# Reading a minibinder interface, replacement by replacement

The starting design is a helical minibinder of 93 residues that lays its first helix across a DUF861 domain-containing protein from Paracoccaceae. Every structure and binding effect here comes from computation, with no experimental measurements.

Target: MIDFSSFPALVTMDLGPLEAKPTSFEGHQREAAVSLYSSPDGRVDMGVWECTPGRFRADRSKSSEFCHILTGLVALSHGDGRIEHFGPGDAFNLPLGWKGEWQVIEHVRKVYVAVEG

Starting binder: NDSEEARARRRMLFQLRRVRNDYEIIAEEYRETGASGRIDRRPLRAVIRSLEALIGQAESFAEKNGGDELFYEAIAEVEALLEEVEEVFEASQ

This is the structural model for those sequences.
């Protein structure tokens, strides 16, 4: 039987203990994540992630990632240097090959869809 | 059938890839800047803790639900990265 999955209360669900974000370089950031769905071939994962304020480096050389912000506030820089802020209800896509920094301004929680490339 | 065990294995392997991605960022930075000998090892320690937590979660799942050969092979992949990072950590003293 083929059936669907559902995941209520994403804003408040328990993501487990916060652990140090390894690529954090400002703010001694901590993060947590829960994978809610992985495709049978392992190429797509959907889940929830949270992180404390600060700055960290990210690298999408091996996967793209769609991000939808549930709570908090972040800023990311475009390739031309323009800084854009994202808060609750906003979404953005980090395409395959993107590299950059995240600034977490307010403790953030997002839903993500990651696709291996 | 897509069992709970198979789903848990895939989630574990995804988390491993996420941690490996962070480790590769850190390792590249160390190659570019670490030749002088004084290296902040806290990022590597954070990677080690993340991998240890992932192994602990996977072992707890297997204790409660059982695990087949593929599930334990996935744990071994996590353990292999942990061993690699621990070697880099020790060498960076």

Early in helix 1, the binder's R10, R11, F14 and R17 meet the target's strands and the loop around P40. Farther along, the binder's D22, E24 and E29 pair with the target's K21, K62 and R57, with I25 nestled among them. From helix 2, A46 and V47 rest on the target's P22.

## R17K and R49S

Problem: Would you expect R17K with R49S to loosen the binder's hold on the target?

Solution: No, the predicted hold tightens. Lysine keeps arginine's hydrogen bond to the target's G42 backbone and its salt bridge with E116, though it packs less against E116. Binder position 49 has no lasting contact either way, so the contacts leave the gain unexplained. Both replacements carry forward.

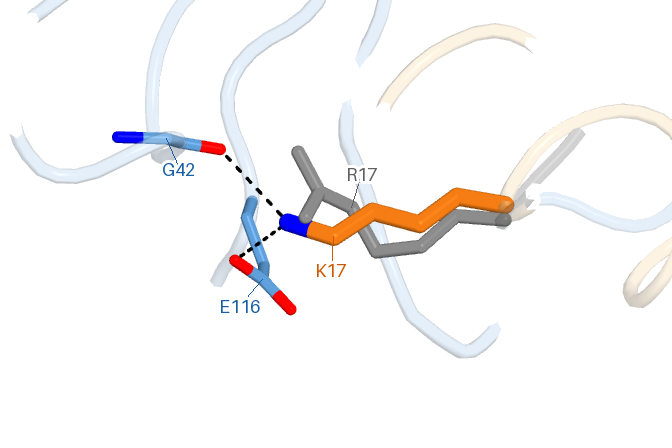
R17K beside the target's G42 and E116, with the old side chain gray, the new one orange and target residues blue. Throughout, dashed lines are the polar contacts of just the one model drawn; the discussion ignores those that don't recur across predictions.

## T33Q

Problem: Is the T33Q mutant predicted to bind more strongly or more weakly than the best design so far?

Solution: Much more weakly. The binder's T33 has no stable target contact, yet glutamine there leaves the complex without a reliable placement. No lost contact accounts for this, and threonine stays.

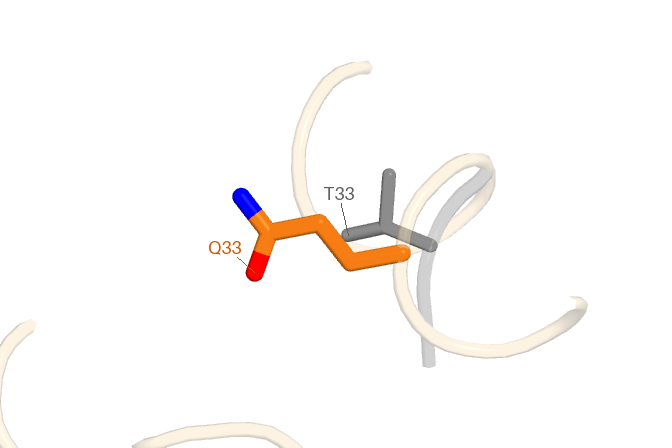
T33Q, with no target residue near enough to draw.

## R10G and R11Q

Problem: Are R10G and R11Q together expected to increase affinity?

Solution: No, a decrease is expected. Glutamine preserves R11's packing and backbone hydrogen bond at the target's S35. Glycine gives up R10's bond to the target's S38 backbone and its packing on S38 and P40, making it the likelier cause. Neither is kept.

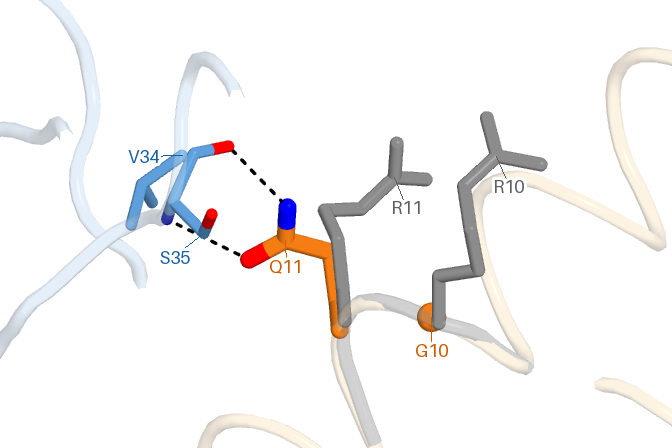
R10G and R11Q near the target's V34 and S35, with the old binder laid onto the new pose.

## R11K and R18H

Problem: Would you expect R11K with R18H to weaken the hold?

Solution: Yes, the modelled hold loosens sharply. The binder's K11 still touches the target's S35 but loses the backbone hydrogen bond. R18 only grazes the target's W49, whereas histidine bonds to E31. That new bond does not rescue the pair, which is dropped.

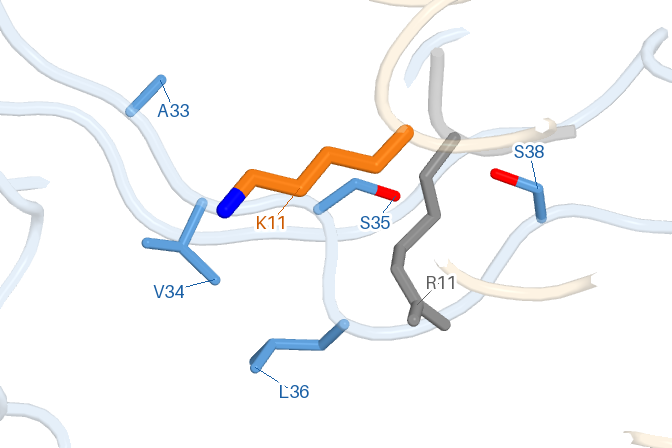
R11K beside the target's A33 through L36 and S38.

## R10S and I25Y

Problem: Do R10S and I25Y make a stronger or a weaker predicted binder?

Solution: A far weaker one, with no dependable docking. Serine is probably too short to replace R10 at the target's S38 and P40. Tyrosine may crowd the site that I25 fills among the target's T23, R57, A58 and D59. Both are discarded.

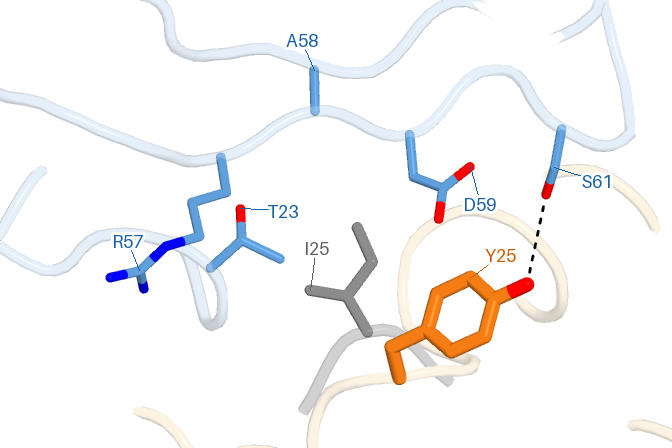
I25Y among the target's T23, R57, A58, D59 and S61.

## E24A and I26V

Problem: Should E24A with I26V raise the computed affinity?

Solution: No, it falls steeply, and the binder's position becomes uncertain. Alanine cannot form E24's salt bridge with the target's K62, and valine offers less surface than I26 to the target's P22. Either loss could matter, and neither replacement stays.

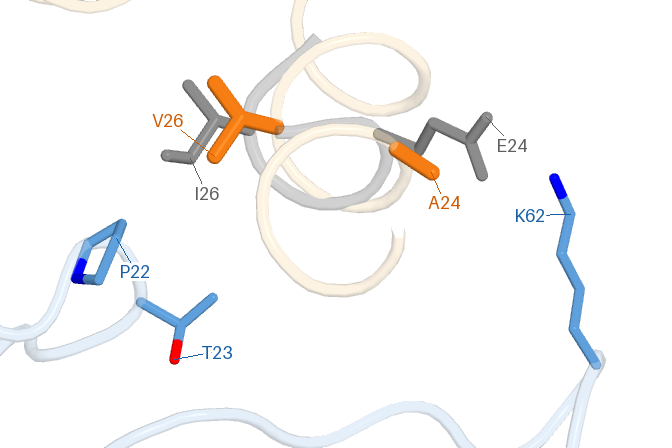
E24A and I26V with the target's P22, T23 and K62.

## D22L and I25F

Problem: Would you expect D22L with I25F to loosen the grip?

Solution: Yes, greatly, in a prediction that finds no convincing arrangement. Leucine removes a negative charge near the target's E31, but also the charge that pairs with its K21. Phenylalanine puts another ring in place of the binder's I25, possibly a poor fit. The pair is set aside.

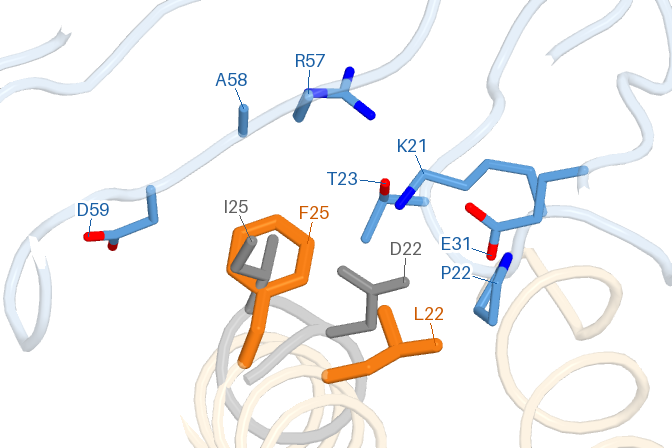
D22L and I25F near the target's K21 through T23, E31 and R57 through D59, with the mutant laid onto the earlier pose.

## R11Q and I26S

Problem: With R11Q and I26S, is predicted binding stronger or weaker?

Solution: Far weaker, and the docking is unresolved. Glutamine held on to the target's S35 in an earlier mutant, so suspicion falls on serine, a small polar substitute for I26 against the target's nonpolar P22 ring. Neither carries forward.

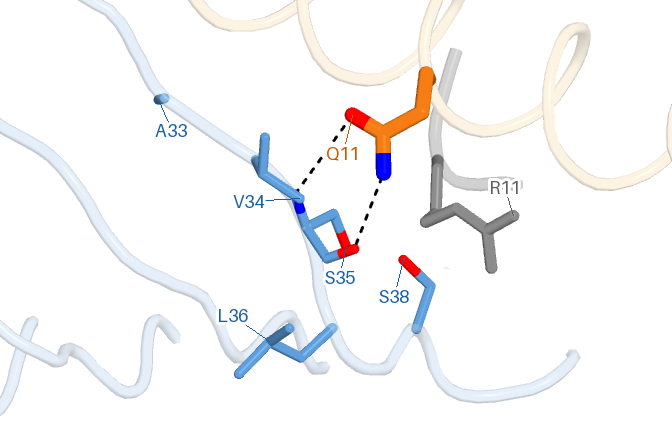
R11Q beside the target's A33 through L36 and S38.

## R11T and F14Y

Problem: Is R11T with F14Y expected to increase affinity?

Solution: No, essentially no change is expected. Threonine retains the bond to the target's S35 backbone and packs on V34. Tyrosine keeps the target's D45 and Y112 while trading A114 for A33. The binder's R10 shifts its bond from the target's S38 to L36, and other gains and losses appear to cancel. The best design so far stands.

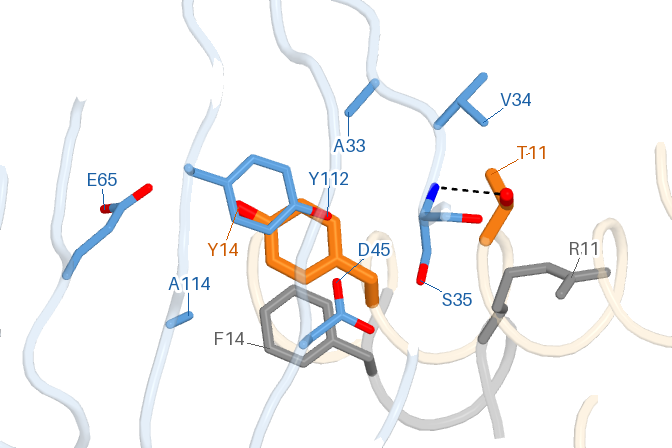
R11T and F14Y with target residues including A33, V34, S35, D45 and Y112.

## R11K and F14A

Problem: Would you expect R11K with F14A to slacken the hold?

Solution: No, the computed hold tightens. Lysine loses the bond to the target's S35 but packs on both S35 and L36. Alanine keeps the target's D45 while giving up Y112 and A114. Removing the ring may let the helix settle better, though neither replacement is tested alone. Lysine's place here also makes R18H the likelier culprit earlier. Both replacements are kept.

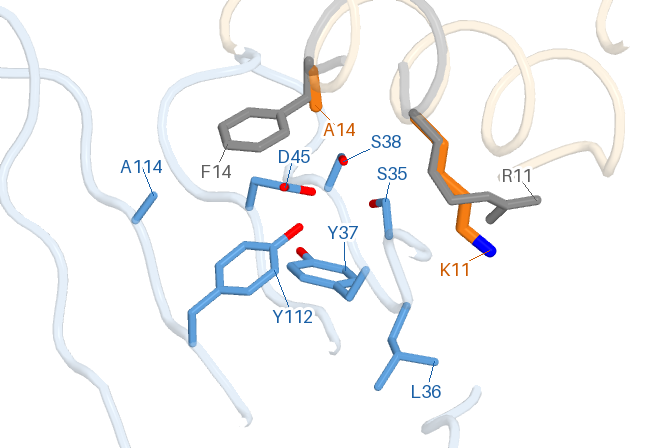
R11K and F14A with the target's S35 through S38, D45, Y112 and A114.

## F71Y

Problem: Is F71Y predicted to give a stronger or a weaker binder than the best design so far?

Solution: A much weaker one. This helix 3 position has no persistent target contact with either ring. Yet the binder's A46 and V47 leave the target's P22, its Y23 moves onto that proline, and its R20 nears the like-charged target K62. The added hydroxyl may disturb how the helices pack. Phenylalanine stays.

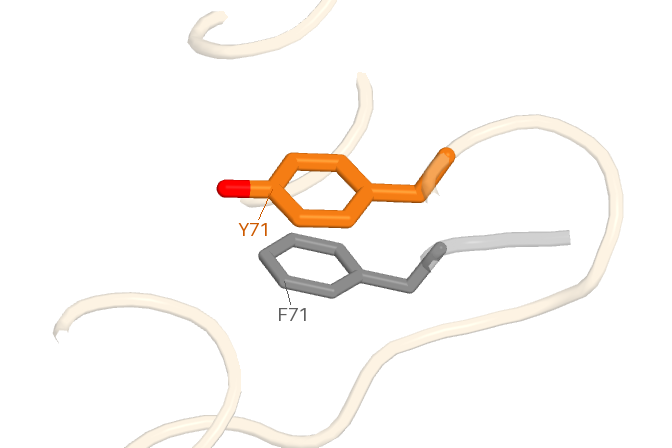
F71Y, with the old binder laid onto the new pose and no target residue close enough to draw.

## R18E and E29A

Problem: Are R18E and E29A expected to improve affinity?

Solution: No, a large decrease is expected. The binder's R18 only brushes the target's A33, W49 and Y112, while glutamate gains a salt bridge with R60. Alanine forfeits E29's packing and salt bridge with the target's R57. Evidently one charge pair need not substitute for another, and both replacements are dropped.

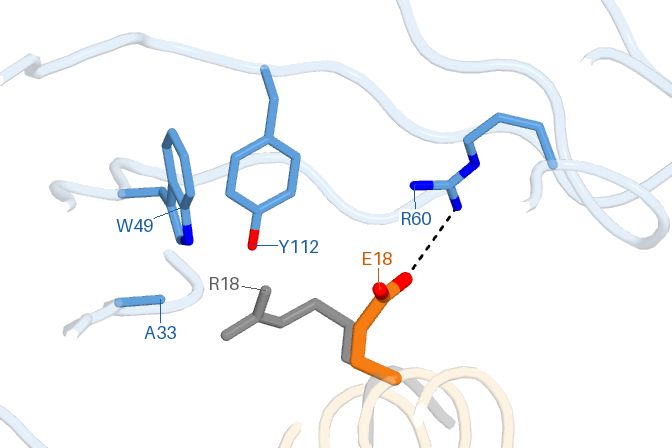
R18E with the target's A33, W49, R60 and Y112.

## D22E

Problem: Would you expect D22E to loosen the hold?

Solution: Yes, the predicted hold loosens drastically, leaving no trustworthy pose. The binder's D22 pairs with the target's K21 and lies against P22 and T23. Glutamate keeps the charge but adds a carbon, perhaps spoiling that fit or nearing the target's negative E31. Aspartate remains.

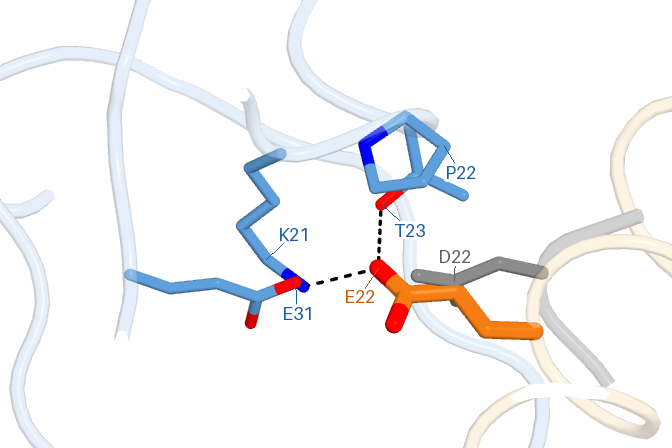
D22E beside the target's K21, P22, T23 and E31.

## E24W

Problem: Is the E24W mutant a stronger or a weaker binder in the model?

Solution: Far weaker. Tryptophan packs against the target's K62 but cannot form glutamate's salt bridge, and the binder's K11 slips off the target's L36. Charge seems to matter more than surface here, so glutamate stays.

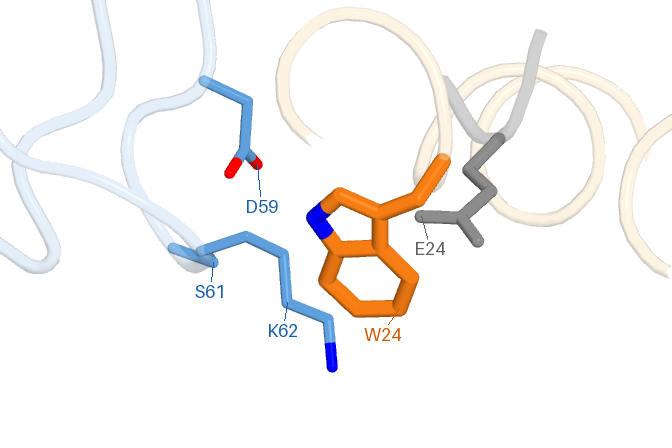
E24W near the target's D59, S61 and K62.

## I25M and P43F

Problem: Is I25M with P43F expected to raise affinity?

Solution: No, a steep drop is expected, with the placement in doubt. Flexible methionine may fit the target's T23, A58 and D59 less well than branched isoleucine. Phenylalanine adds bulk where the binder's P43 just skims the target's P22. The effects cannot be separated, and neither is kept.

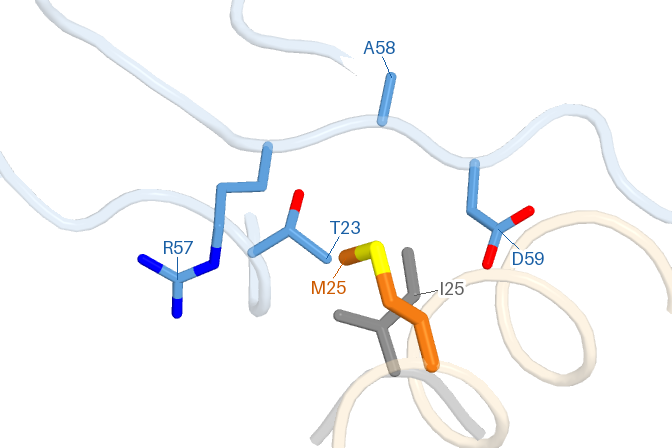
I25M with the target's T23, R57, A58 and D59.

## D22S and E24W

Problem: Would you expect D22S with E24W to weaken the grip?

Solution: Yes, severely, and the prediction yields no credible complex. The binder loses the charges that pair with the target's K21 and K62. E24W is already costly alone, so this says little about serine. Both are discarded.

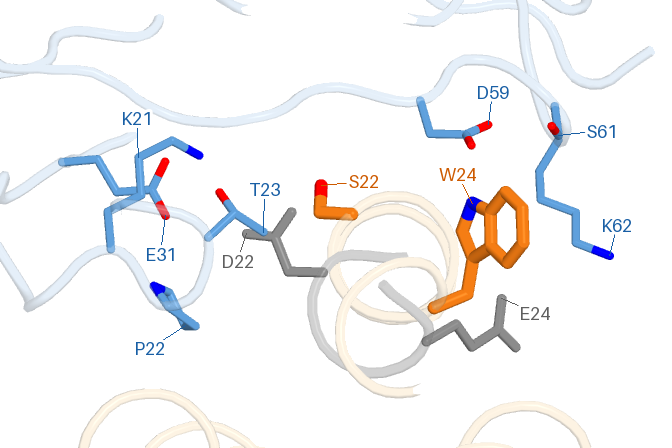
D22S and E24W with target residues including K21, P22, T23, E31 and K62.

## R10N and K11E

Problem: Do R10N and K11E strengthen or weaken predicted binding?

Solution: They weaken it greatly, and no docking is secure. Asparagine lacks R10's reach toward the target's S38 and P40. Glutamate reverses the charge of K11, which lies on the target's S35 and L36, and may suit this fairly acidic face poorly. Neither stays.

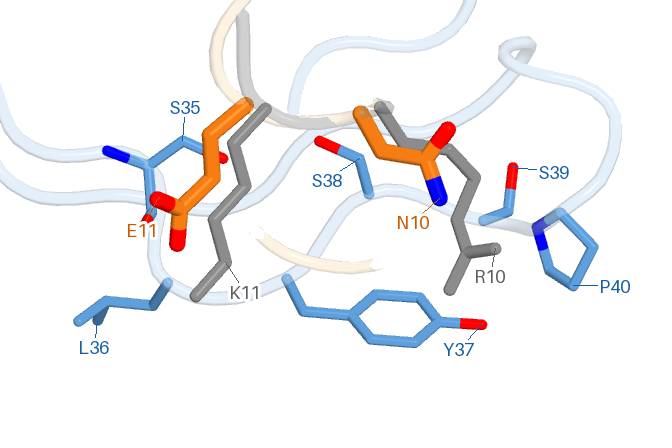
R10N and K11E beside the target's S35 through P40, with the mutant laid onto the earlier pose.

## A14L and S50A

Problem: Should A14L with S50A increase the computed affinity?

Solution: No, it decreases sharply. Leucine touches the target's D45 as alanine does, but the binder's K11 loses S35 and L36, and its E28 approaches the like-charged target D59. S50A removes a faint touch on the target's A20. Leucine may shift the helix, although size alone is no explanation, since larger rings were tolerated here. The pair is dropped.

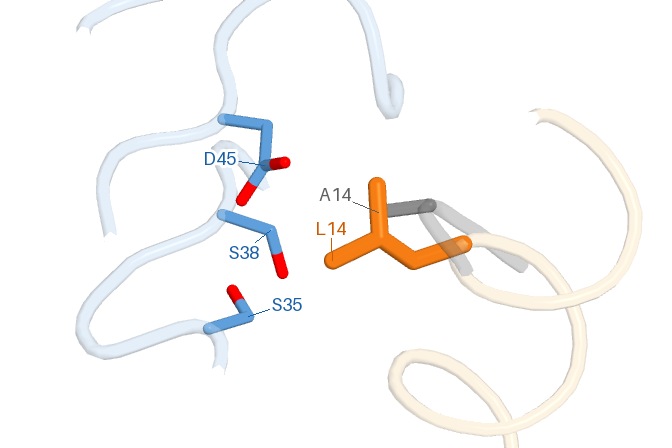
A14L with the target's S35, S38 and D45.

## P43G

Problem: Would you expect P43G to loosen the hold?

Solution: No, the predicted hold tightens. Proline and glycine both make only glancing contact with the target's P22, so the contacts do not explain the gain. Glycine may give helix 2 more freedom to settle. It is kept.

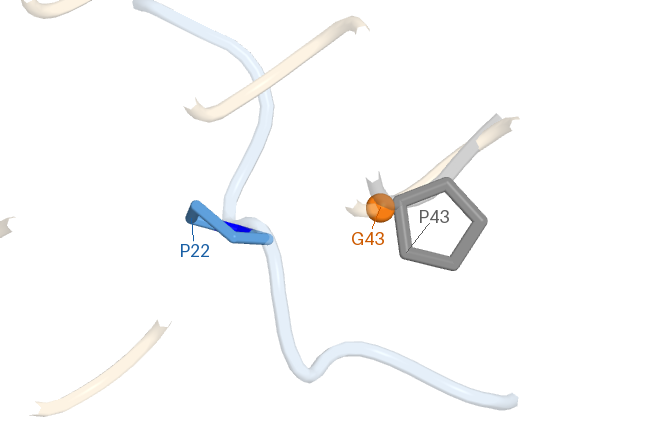
P43G beside the target's P22.

## What this target wants

The best design overall carries R11K, F14A, R17K, P43G and R49S. It is predicted to bind far better than the start, with a confidently modelled interface.

Final binder: NDSEEARARRKMLAQLKRVRNDYEIIAEEYRETGASGRIDRRGLRAVISSLEALIGQAESFAEKNGGDELFYEAIAEVEALLEEVEEVFEASQ

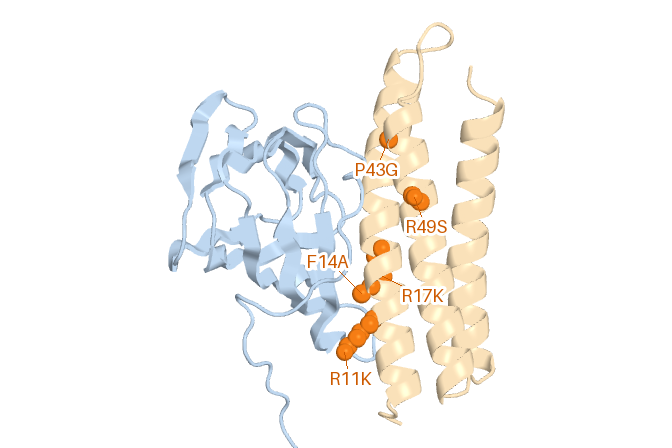
The whole final complex, with the target pale blue, the binder pale orange and side chains that differ from the start as orange spheres.

The predictions favor long, positive side chains early in helix 1. The binder's R10 reaches the target's S38 backbone, K11 lies on S35 and L36, and K17 engages G42 and E116. The binder's R18 now pairs with the target's D45 and bonds to Y112. Alanine suffices at binder position 14.

Farther along, they favor keeping the binder's D22, E24 and E29 opposite the target's K21, K62 and R57, with N21 bonded to the target's D59 backbone. Branched, nonpolar I25 suits the target's T23, A58 and D59, while the binder's I26, A46 and V47 cover the target's P22, with glycine nearby at binder position 43.

The predictions argue against lengthening the binder's D22 or trading E24's charge for bulk. Mutants that shorten R10 or replace R18, I25 or I26 also fare poorly, though always with a second replacement. Even away from the contacts, the binder's T33 and F71 are best left alone.